Interviewer: A tryptophan on a helix of the target, a DinB family protein from Chengkuizengella, lies against the CDR2 loop of our starting nanobody. Both chains are numbered sequentially.

The target: MSNEKKELLVKFNQWTKFVENLKDERDEIWNKPIAVGKWTIREVVSHIMLWDQIFYERAIDKIANQVPLTLKHTNFDEFNEQAKQYGRTTSVKTLSENSIFYRKKIIEQIETLSDENYNKVYTDKEGKAFHVTQYLKDFLWHDKHHMDQMKECLGLK

The starting nanobody: QVQLVETGGGLVQAGGSLRLSCAASGNISSLKAMGWFRQAPGKQRELVAAILTDGDANYADSVKGRFTISRDNTKGSVYLQMNSLKPEDTAVYYCAANDEDILMIWAKYWGRGTQVTVSS

Modelled complex:
């Protein structure tokens, strides 16, 4: 496993650690908006978890099983509304467990990829290129953006 | 429903600077992520830099410290200041945008590209 792959996966697991520290917080904390008029902590966790579910089921698990990707472009407004609704109606326990589950599954399956399969260019259902490294980097930035907002909201460093 | 137009490419000697501009038109209020990709001949298109509406920016390691991305949300414009240019920065640079904060995988809108050539 290359040093870059190891570093990316360590960073990708920071989301797991963040959720593990958050899972024991009270509902009042989880229901707190990250800023006035913005999403709650609960809704942001749901948003990241549902992205992980999509990429696990439609890309990473497909790569691990050497079958075609079923990943396709997502209508973001519909996805975001679904993620907010799911967050509002799902317990902290379920949100936490699913967040940790999907992230760990993604990390485990990428860890086991050969160097060839890790570096391979895949094609999604719509014919667009999919690269495991680009996926990791894109979602590391996505995670950091949201975690920084939540940390600021919670007064964490 | 969003159109992106790049300007500012050209020829420059190694060590020089260029500033790329990208103007968005259409439904620009929907854009959350904007950025720059580049593609050298025979290589995969790669992210150079991206920026969200709140100014949070992400850079490829190869350009960190040399390139600076910025945006004007009111105009729907994104800029790339490229300093300390190297021959390996030679590529077609594409403006890209998305109505979500995921850009590398699913950029929805693409410009036609502007050539940057860095001579030794």

What surrounds that tryptophan?

Designer: It is Trp141, near the target's Asp138, His142 and His145. The binder's CDR3 reaches onward to an aromatic patch including the target's Trp51, Phe55 and Phe76. Every structure and binding outcome here is computed, not measured.

Interviewer: Each candidate is compared with the template, the best binder so far. Up, down or flat: what does Asn58Asp/Ile102Phe/Met104Arg do to predicted binding?

Designer: Up, and it becomes the template. In CDR3, Ile102 met only the target's His142, whereas Phe102 also reaches Trp51, Phe76, Asp138 and Phe139. Met104 grazed the target's Asp138; Arg104 forms a salt bridge and a backbone hydrogen bond with it, and lies along Gln134 and Lys137. In CDR2, Asp58 keeps the contact with Trp141. Aromatic packing and charge pairing probably both help, though their shares are unknown.

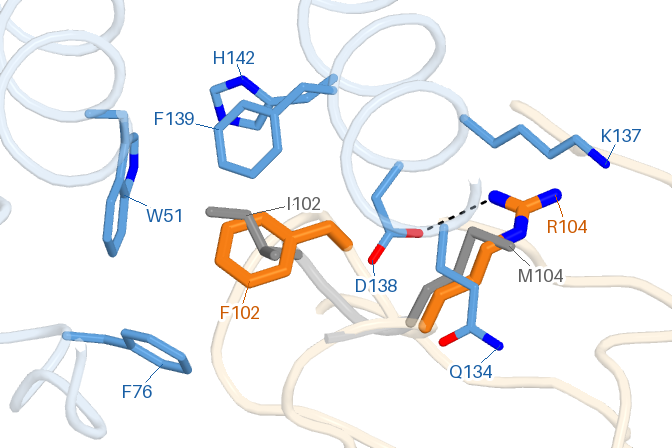
Ile102Phe/Met104Arg near the target's Trp51, Phe76, Asp138 and Phe139, with old side chains gray, new ones orange and target residues blue. Each close-up shows one of several predicted models, with close polar atoms joined by dashes; the discussion ignores those that don't recur across predictions.

Interviewer: Does Leu52His/Arg104Leu reduce the predicted affinity?

Designer: Yes, sharply. His52, in CDR2, touches the target's Trp141 and His145 as leucine did. Leu104 keeps arginine's neighbors and backbone bond but cannot form the salt bridge to Asp138, a plausible cause.

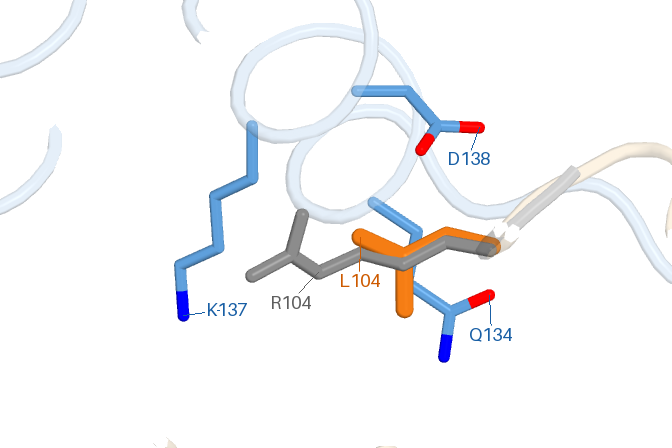
Arg104Leu beside the target's Gln134, Lys137 and Asp138.

Interviewer: Is modelled binding preserved, improved or reduced by Glu100Asp/Asp101Glu/Arg104Met?

Designer: Greatly reduced. Restoring methionine gives up the salt bridge and the contact with the target's Gln134. Earlier in CDR3, the shorter Asp100 keeps the target's Phe76 but loses Trp51, while Glu101 settles against His142. The lost contacts may outweigh that gain.

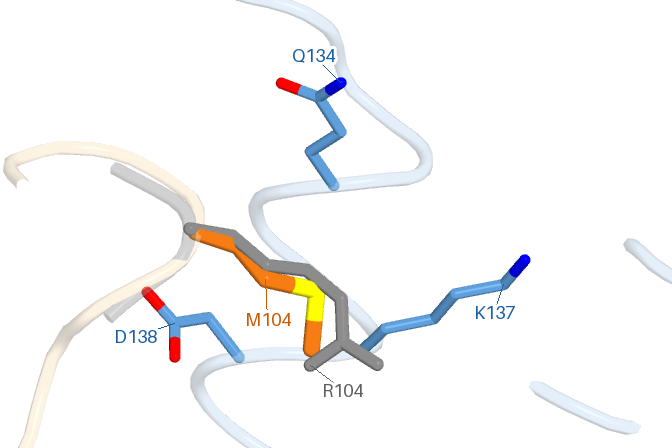
Arg104Met with the target's Gln134, Lys137 and Asp138.

Interviewer: Could Asp58Leu/Leu103Lys cost the binder some grip?

Designer: Yes, the predicted grip loosens severely, and the binder cannot be placed reliably. In the template, Asp58 rests against the target's Trp141, and CDR3's Leu103 only brushes Asp138 and Trp141. Those contacts don't explain so large a drop.

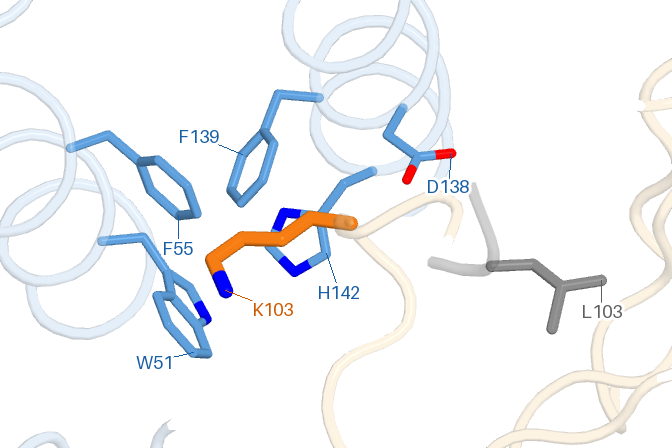
Leu103Lys, laid onto the template's pose, near the target's Trp51, Asp138 and Phe139.

Interviewer: Is Leu52Ile/Asn98Asp/Phe102Arg likely to make the binder stickier?

Designer: No, likely far less sticky, with no trustworthy arrangement predicted. Arg102 would bring a charge to where phenylalanine meets the target's aromatic rings, and Asp98 would add another beside Phe76. Ile52 also reshapes the contact with Trp141 and His145. Any of these could contribute.

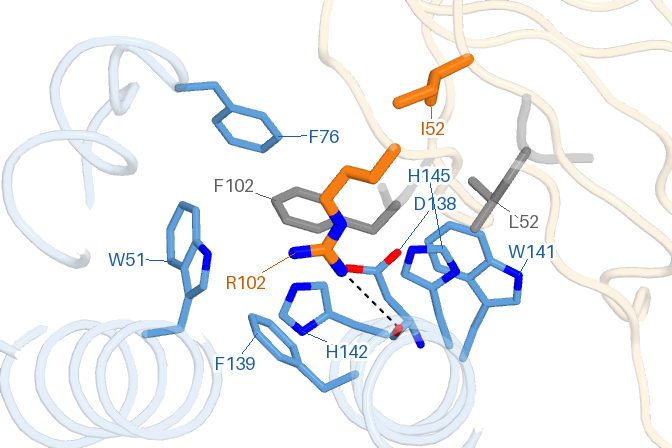
Phe102Arg and Leu52Ile with the target's Trp51, Phe76, Phe139, Trp141 and His145.

Interviewer: Up, down or flat for Arg104Asn/Ile105Tyr?

Designer: Far down, in the prediction. Asn104 still touches the target's Asp138, but without the salt bridge or backbone bond. Ile105 nestled among the target's Phe55, Tyr135 and Phe139, with its own backbone bond to Asp138. Tyr105 instead meets Lys128, Ala129 and Phe130 and hydrogen-bonds to Asp124. The ring may be too bulky for isoleucine's place.

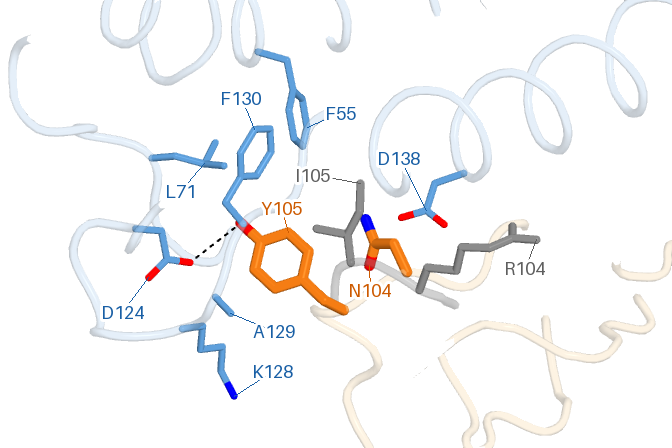
Ile105Tyr/Arg104Asn among the target's Phe55, Asp124, Phe130 and Asp138.

Interviewer: Does Glu100Arg/Arg104Lys lower the computed affinity?

Designer: Yes, heavily, and no dependable complex emerges. Lys104 keeps the positive charge but lacks arginine's broad hydrogen-bonding tip for the target's Asp138. Arg100 reverses a charge beside Trp51 and Phe76. With both changed, lysine cannot be judged alone.

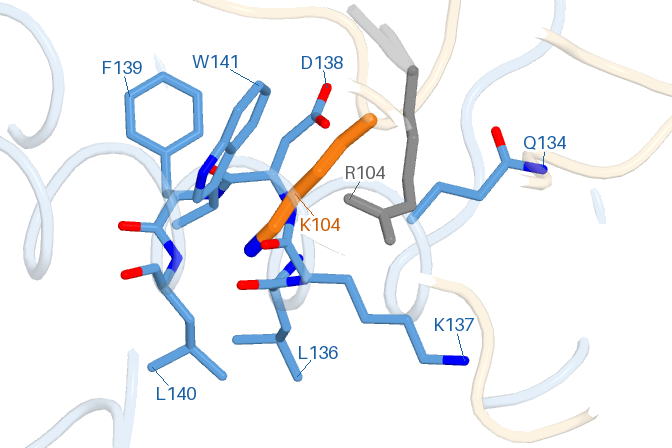
Arg104Lys, laid onto the template's pose, near the target's Gln134, Lys137 and Asp138.

Interviewer: Does Glu100Trp/Phe102Tyr preserve, improve or reduce binding?

Designer: It reduces predicted binding. Trp100 meets the target's Trp51 and Phe76, just as glutamate did. Tyr102 gains a hydrogen bond to the target's His142 but loses Trp51 and Phe76, suggesting that the hydroxyl, or its bulky new neighbor, shifts the ring off that patch.

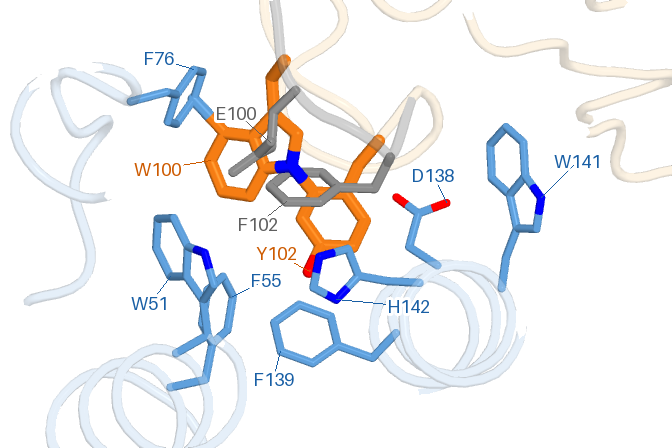
Phe102Tyr/Glu100Trp with the target's Trp51, Phe76, Phe139 and His142.

Interviewer: Could Asp56Leu/Asp58Pro/Arg104Pro loosen the grip?

Designer: Yes, it is predicted to loosen drastically, leaving the binder's position uncertain. In CDR2, leucine cannot make Asp56's hydrogen bonds to the target's Trp141 and His145. Pro104 has neither the charge to pair with Asp138 nor a backbone NH to donate, and both prolines could distort the chain.

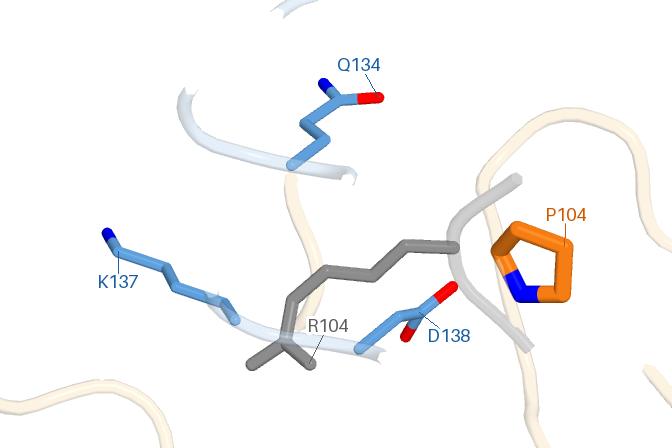
Arg104Pro, laid onto the template's pose, beside the target's Gln134, Lys137 and Asp138.

Interviewer: Would you expect Asp54Arg/Arg104Phe to be stickier?

Designer: No, I expect it to be much less sticky. Position 54, in CDR2, only skims the target around His145 and Gln149 with either side chain. Phe104 keeps the backbone bond to the target's Asp138 but loses the salt bridge and the Lys137 contact. A ring seems a poor match for that polar stretch.

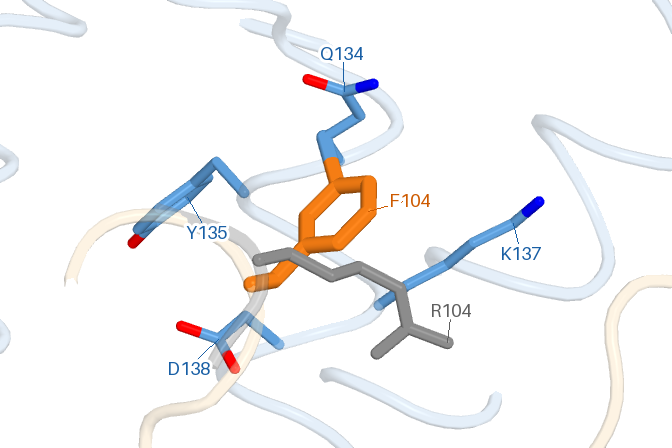
Arg104Phe against the target's Gln134, Tyr135, Lys137 and Asp138.

Interviewer: Which way does Ile51Lys/Leu52Pro/Asp101Glu move predicted binding: up, down or flat?

Designer: Down. The binder's position 51 stays marginal to the interface. Pro52 keeps the target's Trp141 but loses His145, and the binder's Asp56 no longer bonds to Trp141. Glu101 gains a hydrogen bond to His145, so a disturbed CDR2 is the likelier cause.

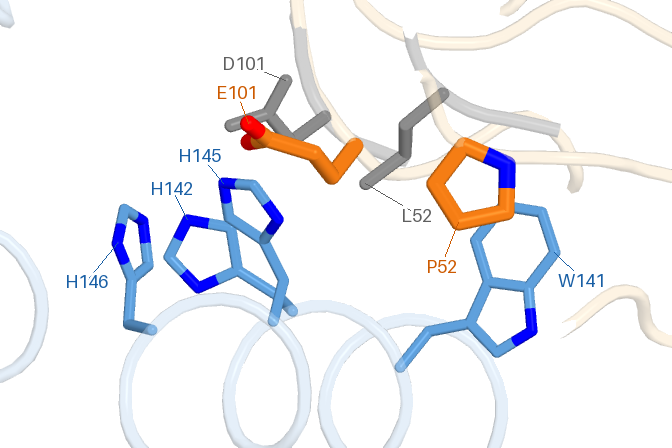
Asp101Glu and Leu52Pro near the target's Trp141, His142, His145 and His146.

Interviewer: Does Asp58Tyr/Trp106Tyr reduce affinity?

Designer: Yes, the predicted loss is large, and the model finds no convincing fit. CDR3's Trp106 spans the target's Trp51, Phe55, Phe76 and the loop from Leu71 to His73, which a smaller ring may not cover. Tyr58 could also crowd Trp141.

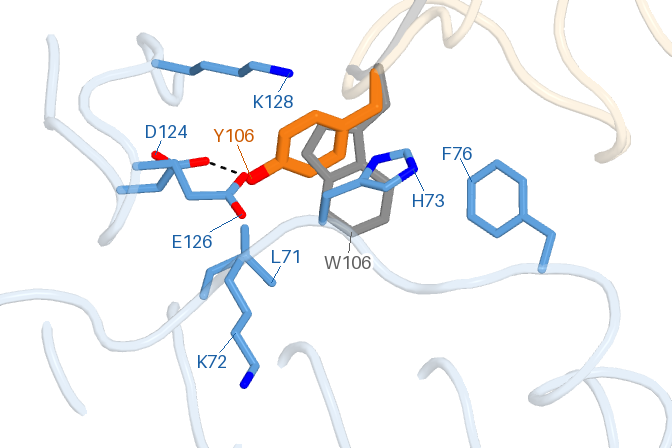
Trp106Tyr near the target's Leu71, Lys72, His73 and Phe76.

Interviewer: Is binding preserved, improved or reduced following Glu100Leu/Asp101Glu?

Designer: Improved, by prediction, and this becomes the template. Leu100 keeps the target's Trp51 and Phe76 and adds His73, plausibly suiting those rings better than a carboxylate. Asp101 hovered near the target's histidines, while the longer Glu101 hydrogen-bonds to His146. The binder's Lys32 now touches Phe76, as Phe102 and Trp106 leave it. Glu101 also appeared in candidates that fared worse, so it guarantees nothing by itself.

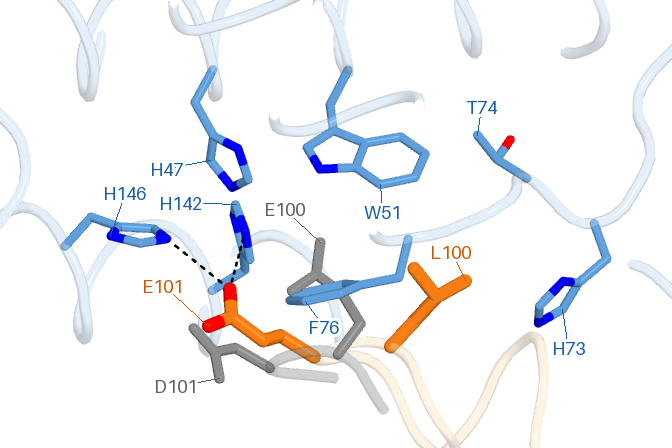
Glu100Leu/Asp101Glu with the target's Trp51, His73, Phe76, His142 and His146.

Interviewer: Could Asp99Ser/Lys108Asp cost some grip?

Designer: No, the modelled grip tightens, and both CDR3 substitutions are carried forward. Ser99 gives up aspartate's hydrogen bond to the target's His73. Asp108 takes over that partner, where lysine had no steady contact, and may approach it at a better angle. The binder's Glu101 also gains a hydrogen bond to the target's His47, although Phe102 slips from His142.

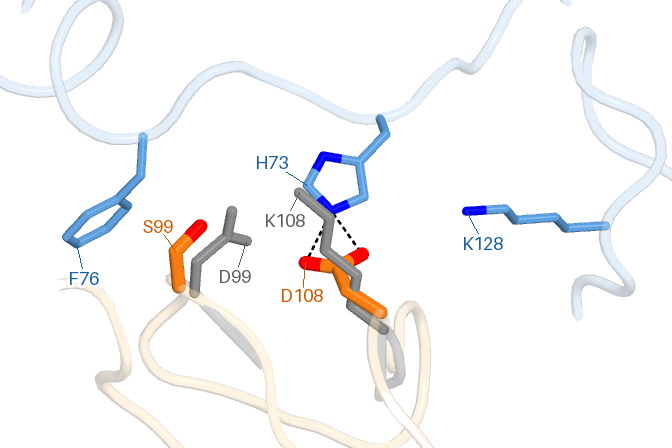
Asp99Ser/Lys108Asp beside the target's His73, Phe76 and Lys128.

Interviewer: Is Ile51Phe/Phe102Asn/Arg104His likely to make it stickier?

Designer: No, likely far less sticky, with no credible placement. Asn102 removes the ring that met the target's Trp51 and Phe139, and His104, shorter and mostly neutral, is a poor stand-in for arginine at Asp138. Phe51 adds bulk where isoleucine hardly reached the target.

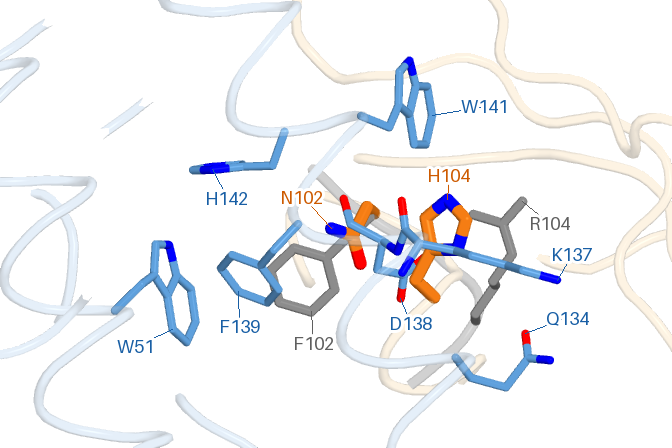
Phe102Asn/Arg104His, laid onto the template's pose, near the target's Trp51, Asp138 and Phe139.

Interviewer: Which design comes out best overall?

Designer: The one carrying Asn58Asp/Asp99Ser/Glu100Leu/Asp101Glu/Ile102Phe/Met104Arg/Lys108Asp. It is predicted to bind far better than the start, with a confidently modelled interface.

Its sequence: QVQLVETGGGLVQAGGSLRLSCAASGNISSLKAMGWFRQAPGKQRELVAAILTDGDADYADSVKGRFTISRDNTKGSVYLQMNSLKPEDTAVYYCAANSLEFLRIWADYWGRGTQVTVSS

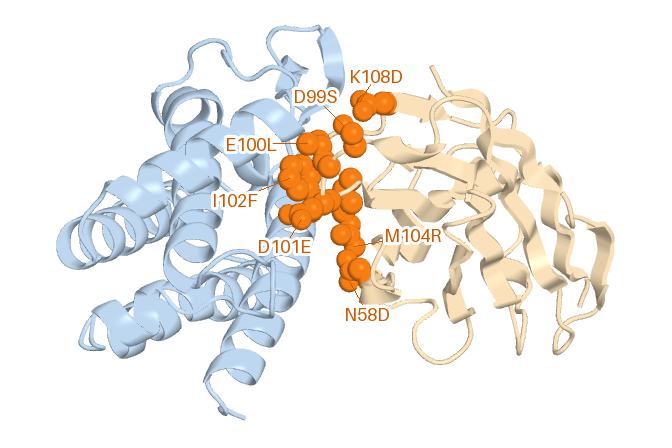
The whole final complex, with the target pale blue, the binder pale orange and side chains that differ from the start as orange spheres.

Interviewer: So what does this target want from a binder?

Designer: The predictions favor a CDR3 that presents hydrophobic side chains to the target's aromatic patch: Leu100 at Trp51 and Phe76, Phe102 at Trp51 and Phe139, Ile105 at Phe55 and Tyr135, and Trp106 reaching the Leu71 loop. Around these they favor polar pairs: the binder's Arg104 with the target's Asp138, Glu101 with His47, His142 and His146, and Asp108 with His73. In CDR2, Leu52, Asp56 and Asp58 hold the target's Trp141, with the first two also meeting His145.

They argue against replacing Arg104, putting polar groups at 102, enlarging 105, shrinking 106, or introducing proline at these contacts. Every candidate combines substitutions, so each of these preferences remains an inference.